# Substitutions in a minibinder against RNA 2',3'-cyclic phosphodiesterase

Target, RNA 2',3'-cyclic phosphodiesterase: MRCFVAVDLAPELRKKVEALQKELAGLNTKLVEPENLHFTLKFLGEVDEDIVNKIRYILKDVAGSHMQFFTEIAGVGVFPNDKFIRVVWLGEGQKDISDNKPSLINLQSIVNEALSGLFNKEKSSSHLTLARVRSQTYREEIIKFLNRHKSINAGTMKVNCIKLKKSVVTSKGPVYEDVDVFELGHDNRRKAC

Starting binder: MFIKVDEDLLDEEHEPLYYTFAYYVFEYNESGNMSEEIKETLRLKAESMKKELEGKGFEFEED

This is the structural model for those sequences.
């Protein structure tokens, strides 16, 4: 199965993120469905059940050793660049790995390192795909979107779990399913996501 | 067997490589009056990424 490790968009941010996505609608875009909005921590590629079991063990240990945290969701961008736009994304306020406080980009680095015995390390990048862009016809309208939101702060997100997901390619595109959910460390008054 | 790359079926994992390849093809096609050095650099980057994609099982249609 083709797997990846992710953090889903927290429910408290859905309305703000959906409002951003609506500005992109009708620009020859495919909006990411609300239930599929996530930050990818690591792509694992095609893995068999024996490797999935090793991943589960490692991710359970990573999650159990990492306290739940809050992170700022801020910034918009495009990929690969503003001359040729194929993806529009929402970022994290913290852009670089740091020892000072937890973040999605730090968690990405931790997951990448913990799985380095099984998978090659990847460069850390914390982003959530809002939409995929099918043509360059509305490139200038997307640039206007970026300018309107150049200082956007979508709010603070609680990160309370990491997920192992599988991607199944269908005739209508990839479909994501949760394989496992791993709760981060928490105080006694909170439960898993 | 040759399979078209249908971008609507493209997995998120492959997007960085595929869209970067597509960008260099786009720039090469737009390179009209650029120096031959710039055109050759764009062509080599696109070819290198195409080869990497072919190694992952992507097949490209010939024009």
């Amino acid at each position: 199965m083709r797997c990846f490790v992710a953090v889903d968009l927290a429910p408290e941010l859905r309305k703000k993120v959906e409002a951003l996505q609506k500005e992109l609608a009708g620009l020859n875009t495919k909006l990411v469905e609300p239930e599929n909005l996530h930050f990818t921590l690591k792509f694992l590629g095609e893995v068999d059940e024996d490797i999935v079991n090793k991943i589960r063990y490692i991710l359970k240990d990573v999650a159990g050793s990492h306290m739940q945290f809050f992170t700022e969701i801020a910034g918009v961008g495009v990929f690969p660049n503003d001359k040729f736009i194929r993806v529009v994304w929402l970022g994290e306020g913290q852009k670089d790995i740091s020892d000072n406080k937890p973040s999605l980009i730090n968690l990405q680095s931790i997951v990448n390192e913990a799985l380095s015995g099984l998978f090659n390390k990847e460069k850390s990048s914390s982003h959530l795909t809002l939409a995929r862009v099918r043509s360059q016809t509305y490139r200038e309208e997307i640039i206007k979107f970026l300018n309107r939101h150049k200082s956007i702060n979508a709010g603070t997100m609680k990160v309370n779990c990491i997920k192992l997901k599988k991607s199944v390619v269908t005739s209508k595109g990839p479909v994501y399913e949760d394989v496992d959910v791993f709760e981060l460390g928490h105080d006694n008054r909170r439960k898993a996501c | 067997m040759f399979i078209k790359v249908d971008e609507d079926l493209l997995d998120e994992e492959h997007e960085p490589l595929y869209y970067t390849f597509a960008y260099y093809v786009f720039e090469y096609n737009e390179s009209g009056n650029m120096s031959e050095e710039i055109k050759e650099t764009l062509r080599l980057k696109a070819e290198s990424m195409k080869k990497e994609l072919e190694g992952k099982g992507f097949e490209f249609e010939e024009d």

All structures and binding effects described here are predicted by computation; none is measured in a laboratory.

## L10Q and A22V

Q: Binder loop residue L10 grazes target P174, while A22, in helix 1, rests against target F84. What do glutamine and valine do here?

A: They bring a large predicted loss, and the mutant cannot be placed reliably. Branched valine may crowd target F84 or strain the helix, though L10Q could also be responsible.

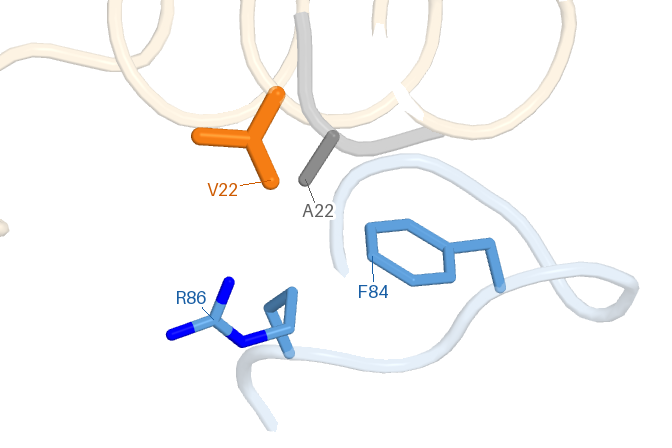
A22V beside target F84 and R86, with the old side chain gray, the new one orange and target residues blue. Here and below, any dashes link polar atoms that lie close in one sampled model; the text follows the consensus of the predictions, so the two can differ.

## L9I and E12Y

Q: In the binder's loop, L9 touches target S171, and E12 hydrogen-bonds to target H38 and T40 while leaning on F43. How do isoleucine and tyrosine fare?

A: The mutant scores far below the starting design, with no dependable pose. A bulky tyrosine may fit this polar site poorly.

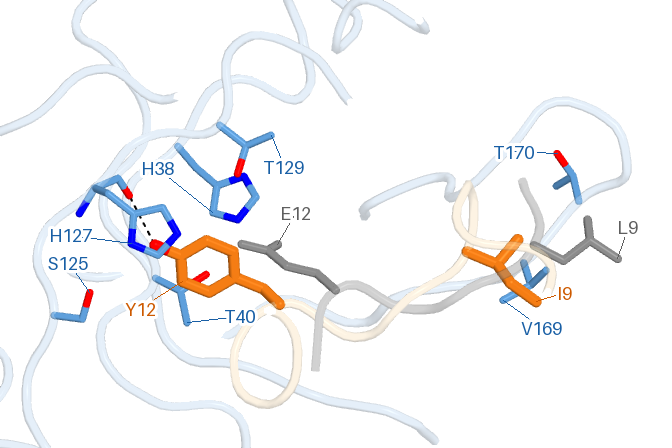
E12Y and L9I with target residues including H38, T40 and V169.

## F2K and V5F

Q: Neither F2 nor V5, both in the binder's loop, keeps contact with the target. Do lysine and phenylalanine matter here?

A: The pair is predicted to boost binding, and this mutant becomes the current lead. Neither new residue engages the target steadily, but binder D8 gains a backbone hydrogen bond to target K30. The effect may be indirect, through the loop's shape.

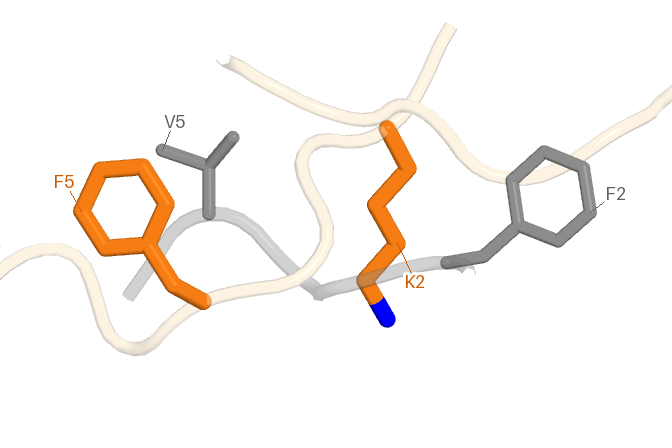
F2K and V5F, with the old binder laid onto the new pose and no target residue close enough to draw.

## D11S and Y19Q

Q: Binder loop residue D11 brushes target R2 and S167, and Y19, in helix 1, lies against target F79, P80, R86 and V87. What happens when both shrink?

A: The change is predicted to be neutral and is not kept. Binder S11 meets target P174, and Q19 retains the tyrosine's partners except V87. Binder D8 and E15 gain salt bridges to target K30 and R86, respectively, perhaps offsetting lost packing.

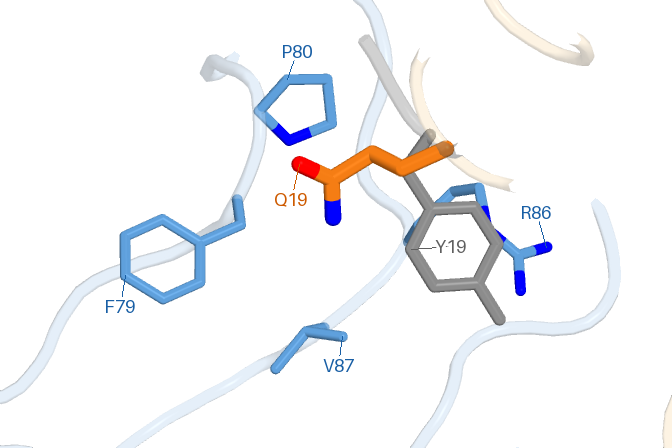
Y19Q with target F79, P80, R86 and V87.

## L9V and E12V

Q: Binder L9 contacts target S171, and E12 contacts target H38, T40 and F43. What if both loop positions become valine?

A: The mutant comes out far behind in the prediction, and its placement is uncertain. Valine's side chain cannot hydrogen-bond, which may leave target H38 and T40 without a partner.

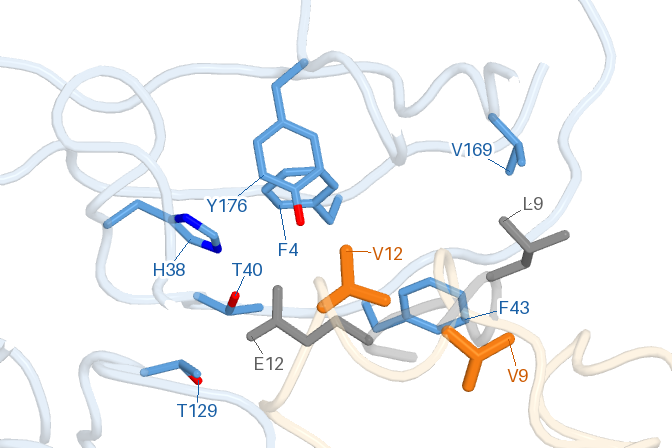
E12V and L9V with target residues including H38, T40, F43 and V169.

## L9I and Y19A

Q: Binder L9 sits against target S171, while Y19 covers target F79, P80, R86 and V87. What follows from isoleucine in the loop and alanine in the helix?

A: Predicted binding is about unchanged, and the current lead stays. Binder I9 has no lasting contact, while A19 still reaches target F79 and R86. Neighbours may compensate for the missing ring: binder E15 gains contacts with target R86 and V87, and binder Y18 with R86.

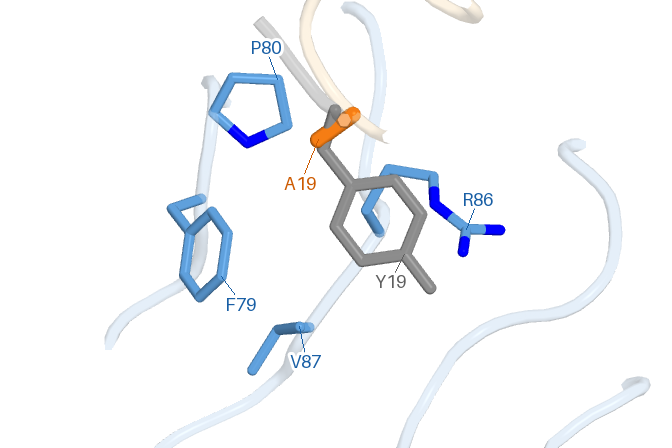
Y19A with target F79, P80, R86 and V87.

## E7R and F26Y

Q: Binder loop residue E7 forms a salt bridge with target R86, and F26, in helix 1, touches target F84. What comes of reversing the charge and adding a hydroxyl?

A: The pair is predicted to diminish binding. Binder Y26 still meets target F84, but R7 only grazes target R134, and binder D8 loses its bond to target K30. The missing salt bridge is a plausible cause.

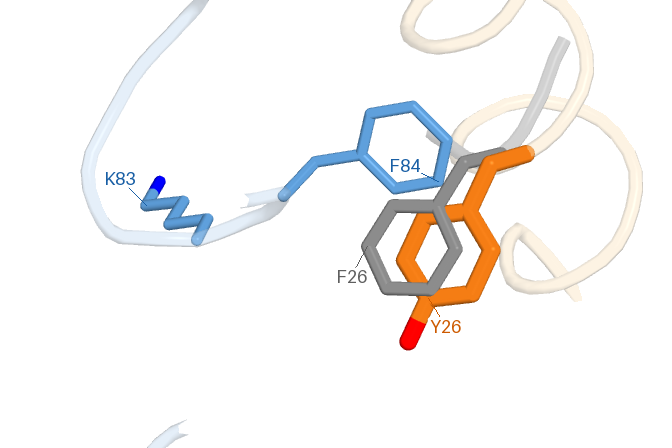
F26Y with target K83 and F84.

## E12H and Y23L

Q: Binder loop residue E12 bonds to target H38 and T40, and Y23, in helix 1, rests on target P80, N81 and F84. How do histidine and leucine compare?

A: They score far below the current lead and yield no reliable pose. Lost hydrogen bonds, lost aromatic packing or both could be responsible.

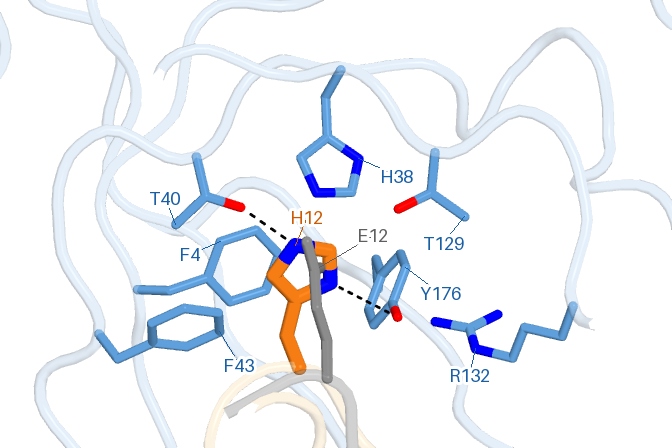
E12H with target residues including H38, T40, F43 and T129.

## D6N and M49L

Q: Binder D6, in the loop, and M49, in helix 2, have no steady target partners. What do these conservative substitutions do?

A: They give a predicted gain and join the current lead. Neither new residue holds a target contact, and the bond from binder D8 to target K30 disappears, so the contacts do not explain the result.

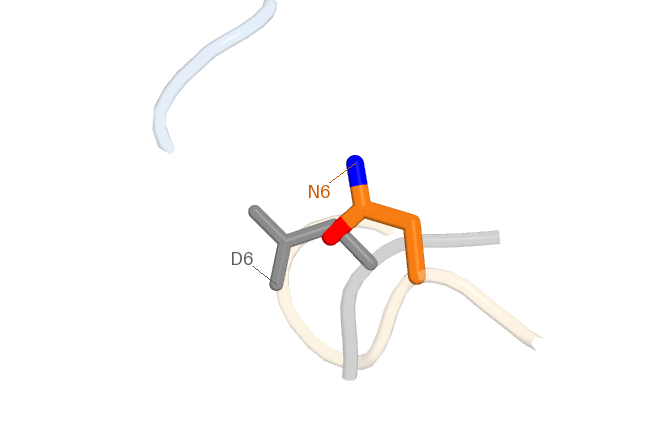
D6N, with no target residue near enough to show.

## E13W and Y19L

Q: Binder loop residue E13 forms a salt bridge with target R2 and touches F43, while helical Y19 lies on target F79, P80, R86 and V87. How do tryptophan and leucine fare?

A: They are predicted to be strongly deleterious. Binder W13 touches the same partners without the salt bridge, and L19 keeps only target R86 and V87. Since earlier mutants tolerate smaller residues at position 19, E13W is the likelier cause.

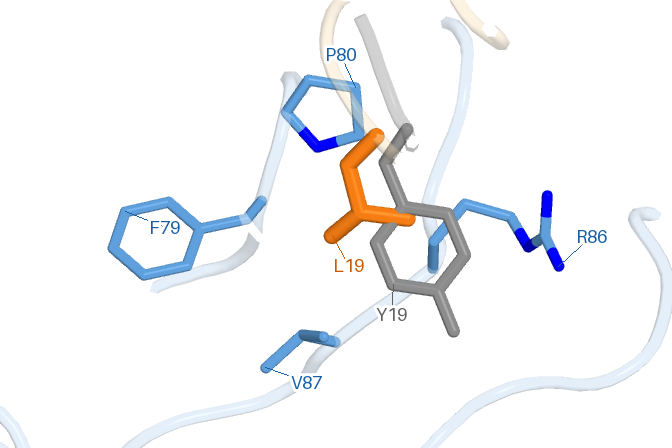
Y19L with target F79, P80, R86 and V87.

## K4R, L9N, E12H and E27Q

Q: In the binder's loop, L9 now touches target V169, and E12 contacts target H38, T40 and F43. Binder K4 (loop) and E27 (helix 1) lack steady partners. What happens when all four change?

A: The mutant comes out ahead in the prediction and becomes the current lead. The pose shifts: binder N9 makes a backbone hydrogen bond to target R2, while H12 nestles against target H38 and T129 and makes a backbone bond to H127. Binder R4 and Q27 remain unengaged.

Binder E7 and L10 gain backbone bonds to target R132, although E13 loses its salt bridge to target R2. Because E12H also appears in a losing mutant, any benefit from histidine probably depends on the accompanying substitutions.

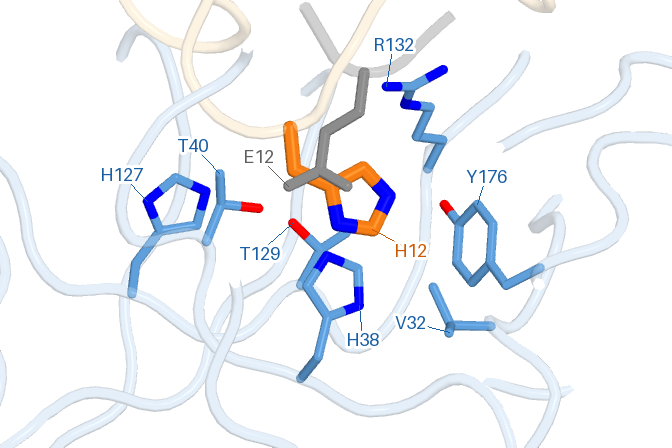
E12H with target residues including H38, H127, T129 and R132.

## H12F and E15H

Q: Binder loop residue H12 contacts target H38, H127 and T129. Binder E15, in helix 1, hydrogen-bonds to target H127 and T129, pairs with R132 and touches F79 and V87. What do phenylalanine and histidine do?

A: They cause a large predicted loss, leaving no trustworthy pose. Removing the negative charge beside target R132 may be costly, and phenylalanine may suit the polar surroundings poorly.

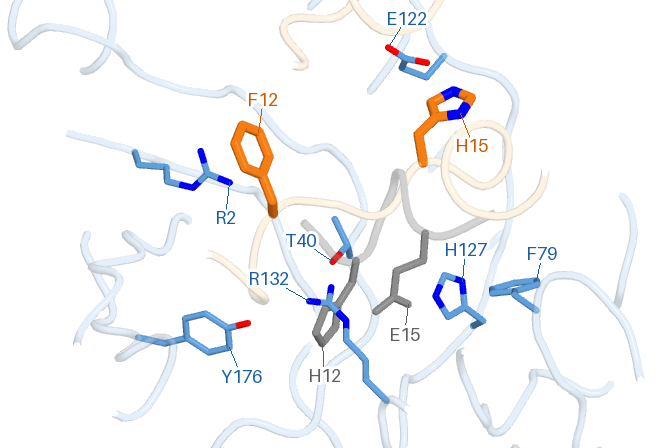
E15H and H12F laid onto the earlier design's pose, with target residues including F79, H127 and R132.

## D8G and D11M

Q: In the binder's loop, D8 skims target V169 and T170, and D11 leans on target F43. What if glycine and methionine replace them?

A: The mutant scores far below the current lead. Neither new residue keeps a contact, the pose moves, and binder E7 loses its bonds to target R86 and R132. Glycine's flexibility or the lost negative charges may unsettle the loop.

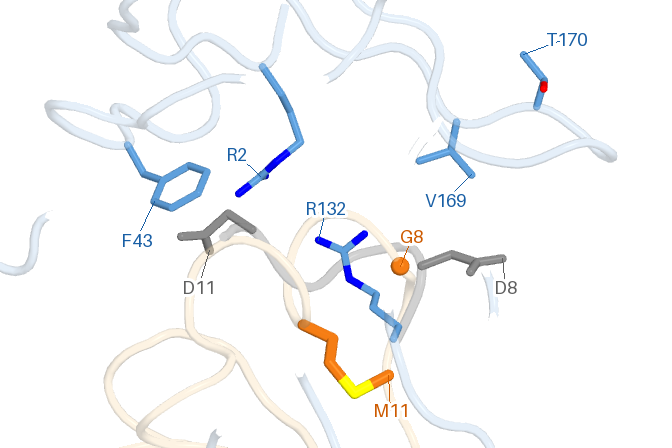
D8G and D11M with target R2, F43, R132, V169 and T170.

## N9V, L10Q, E13K and E15V

Q: Binder loop residues N9 and L10 make backbone bonds to target R2 and R132, respectively. Binder E13 bonds to the backbone of target F43, near the like-charged E122, and helical E15 bonds to target H127, T129 and R132. How does replacing them play out?

A: It is predicted to diminish binding sharply, with no dependable placement. Lysine might suit target E122, but losing binder E15's polar network could outweigh that. The individual effects cannot be separated.

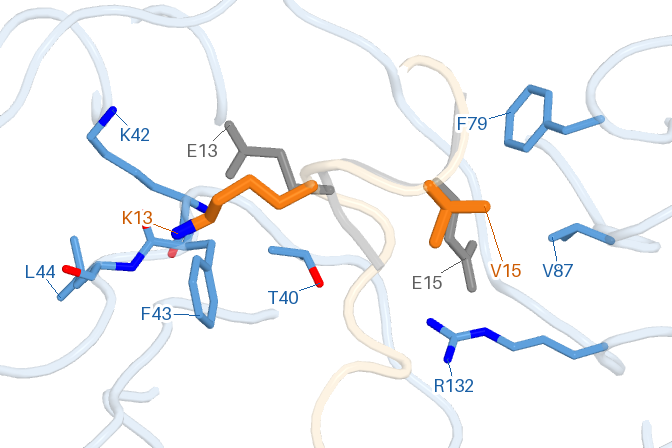
E15V and E13K laid onto the earlier design's pose, with target residues including F43, F79 and R132.

## N9K, H12F, H14Q and Y23I

Q: In the binder's loop, N9 bonds to target R2, H12 meets target H38, H127 and T129, and H14 touches target F43 and bonds to E122. Binder Y23, in helix 1, covers target P80, N81 and F84. What does this combination do?

A: It comes out far behind in the prediction. In a shifted pose, binder K9 meets target S171, F12 meets target R132, Q14 meets target T40 and F43, and I23 keeps target P80 and F84. Trading the loop's hydrogen bonds for packing may explain the loss.

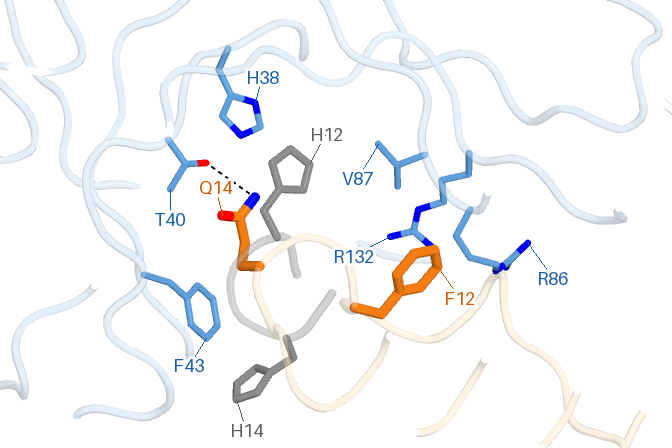
H12F and H14Q, with the old binder laid onto the new pose, near target residues including T40, F43 and R132.

## D8K, H14L, Y23F and F26A

Q: In the binder's loop, D8 brushes target V169 and T170, and H14 contacts target F43 and E122. In helix 1, Y23 and F26 share target F84, with Y23 also reaching P80 and N81. How does this mutant fare?

A: It is predicted to be strongly deleterious and cannot be placed with confidence. Leucine's side chain cannot bond to target E122, and alanine offers target F84 little surface, so both loop and helix may suffer.

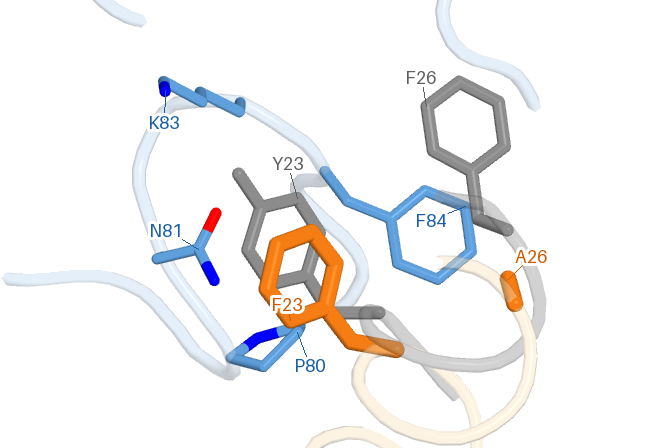
Y23F and F26A with target P80, N81, K83 and F84.

## The resulting design

The best design carries F2K, K4R, V5F, D6N, L9N, E12H, E27Q and M49L, and comes out far ahead of the start in the prediction.

Its sequence: MKIRFNEDNLDHEHEPLYYTFAYYVFQYNESGNMSEEIKETLRLKAESLKKELEGKGFEFEED

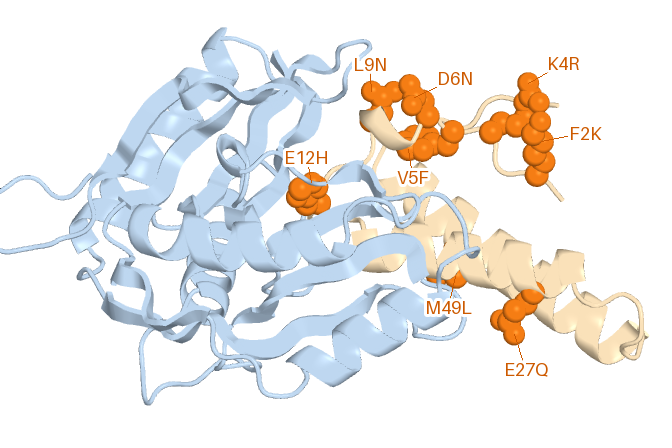
The whole complex, with the target pale blue, the binder pale orange and side chains that differ from the start as orange spheres.

## What this target wants from a binder

The predictions favor a polar loop followed by a helix with an aromatic face. Glutamates at binder positions 7 and 15 pair with target R86 and R132. Histidine at 12 fits against target H38 and T129, at least in the design with asparagine at 9, and backbone bonds tie the loop to target R2, H127 and R132. Binder D11, E13 and H14 gather around target F43, while H14 and K56 engage target E122.

Along helix 1, binder P16, Y19, A22, Y23 and F26 cover the target patch around F79, P80, F84 and V87. The predictions favor keeping position 22 small and 23 and 26 aromatic, whereas 19 accepts glutamine or alanine in the combinations tried.

They disfavor mutants with valine, phenylalanine or tyrosine at 12, and those that remove the acid at 7, 13 or 15. Positions without target contacts are worth varying too. Every mutant combines substitutions, so these preferences for individual positions remain inferences.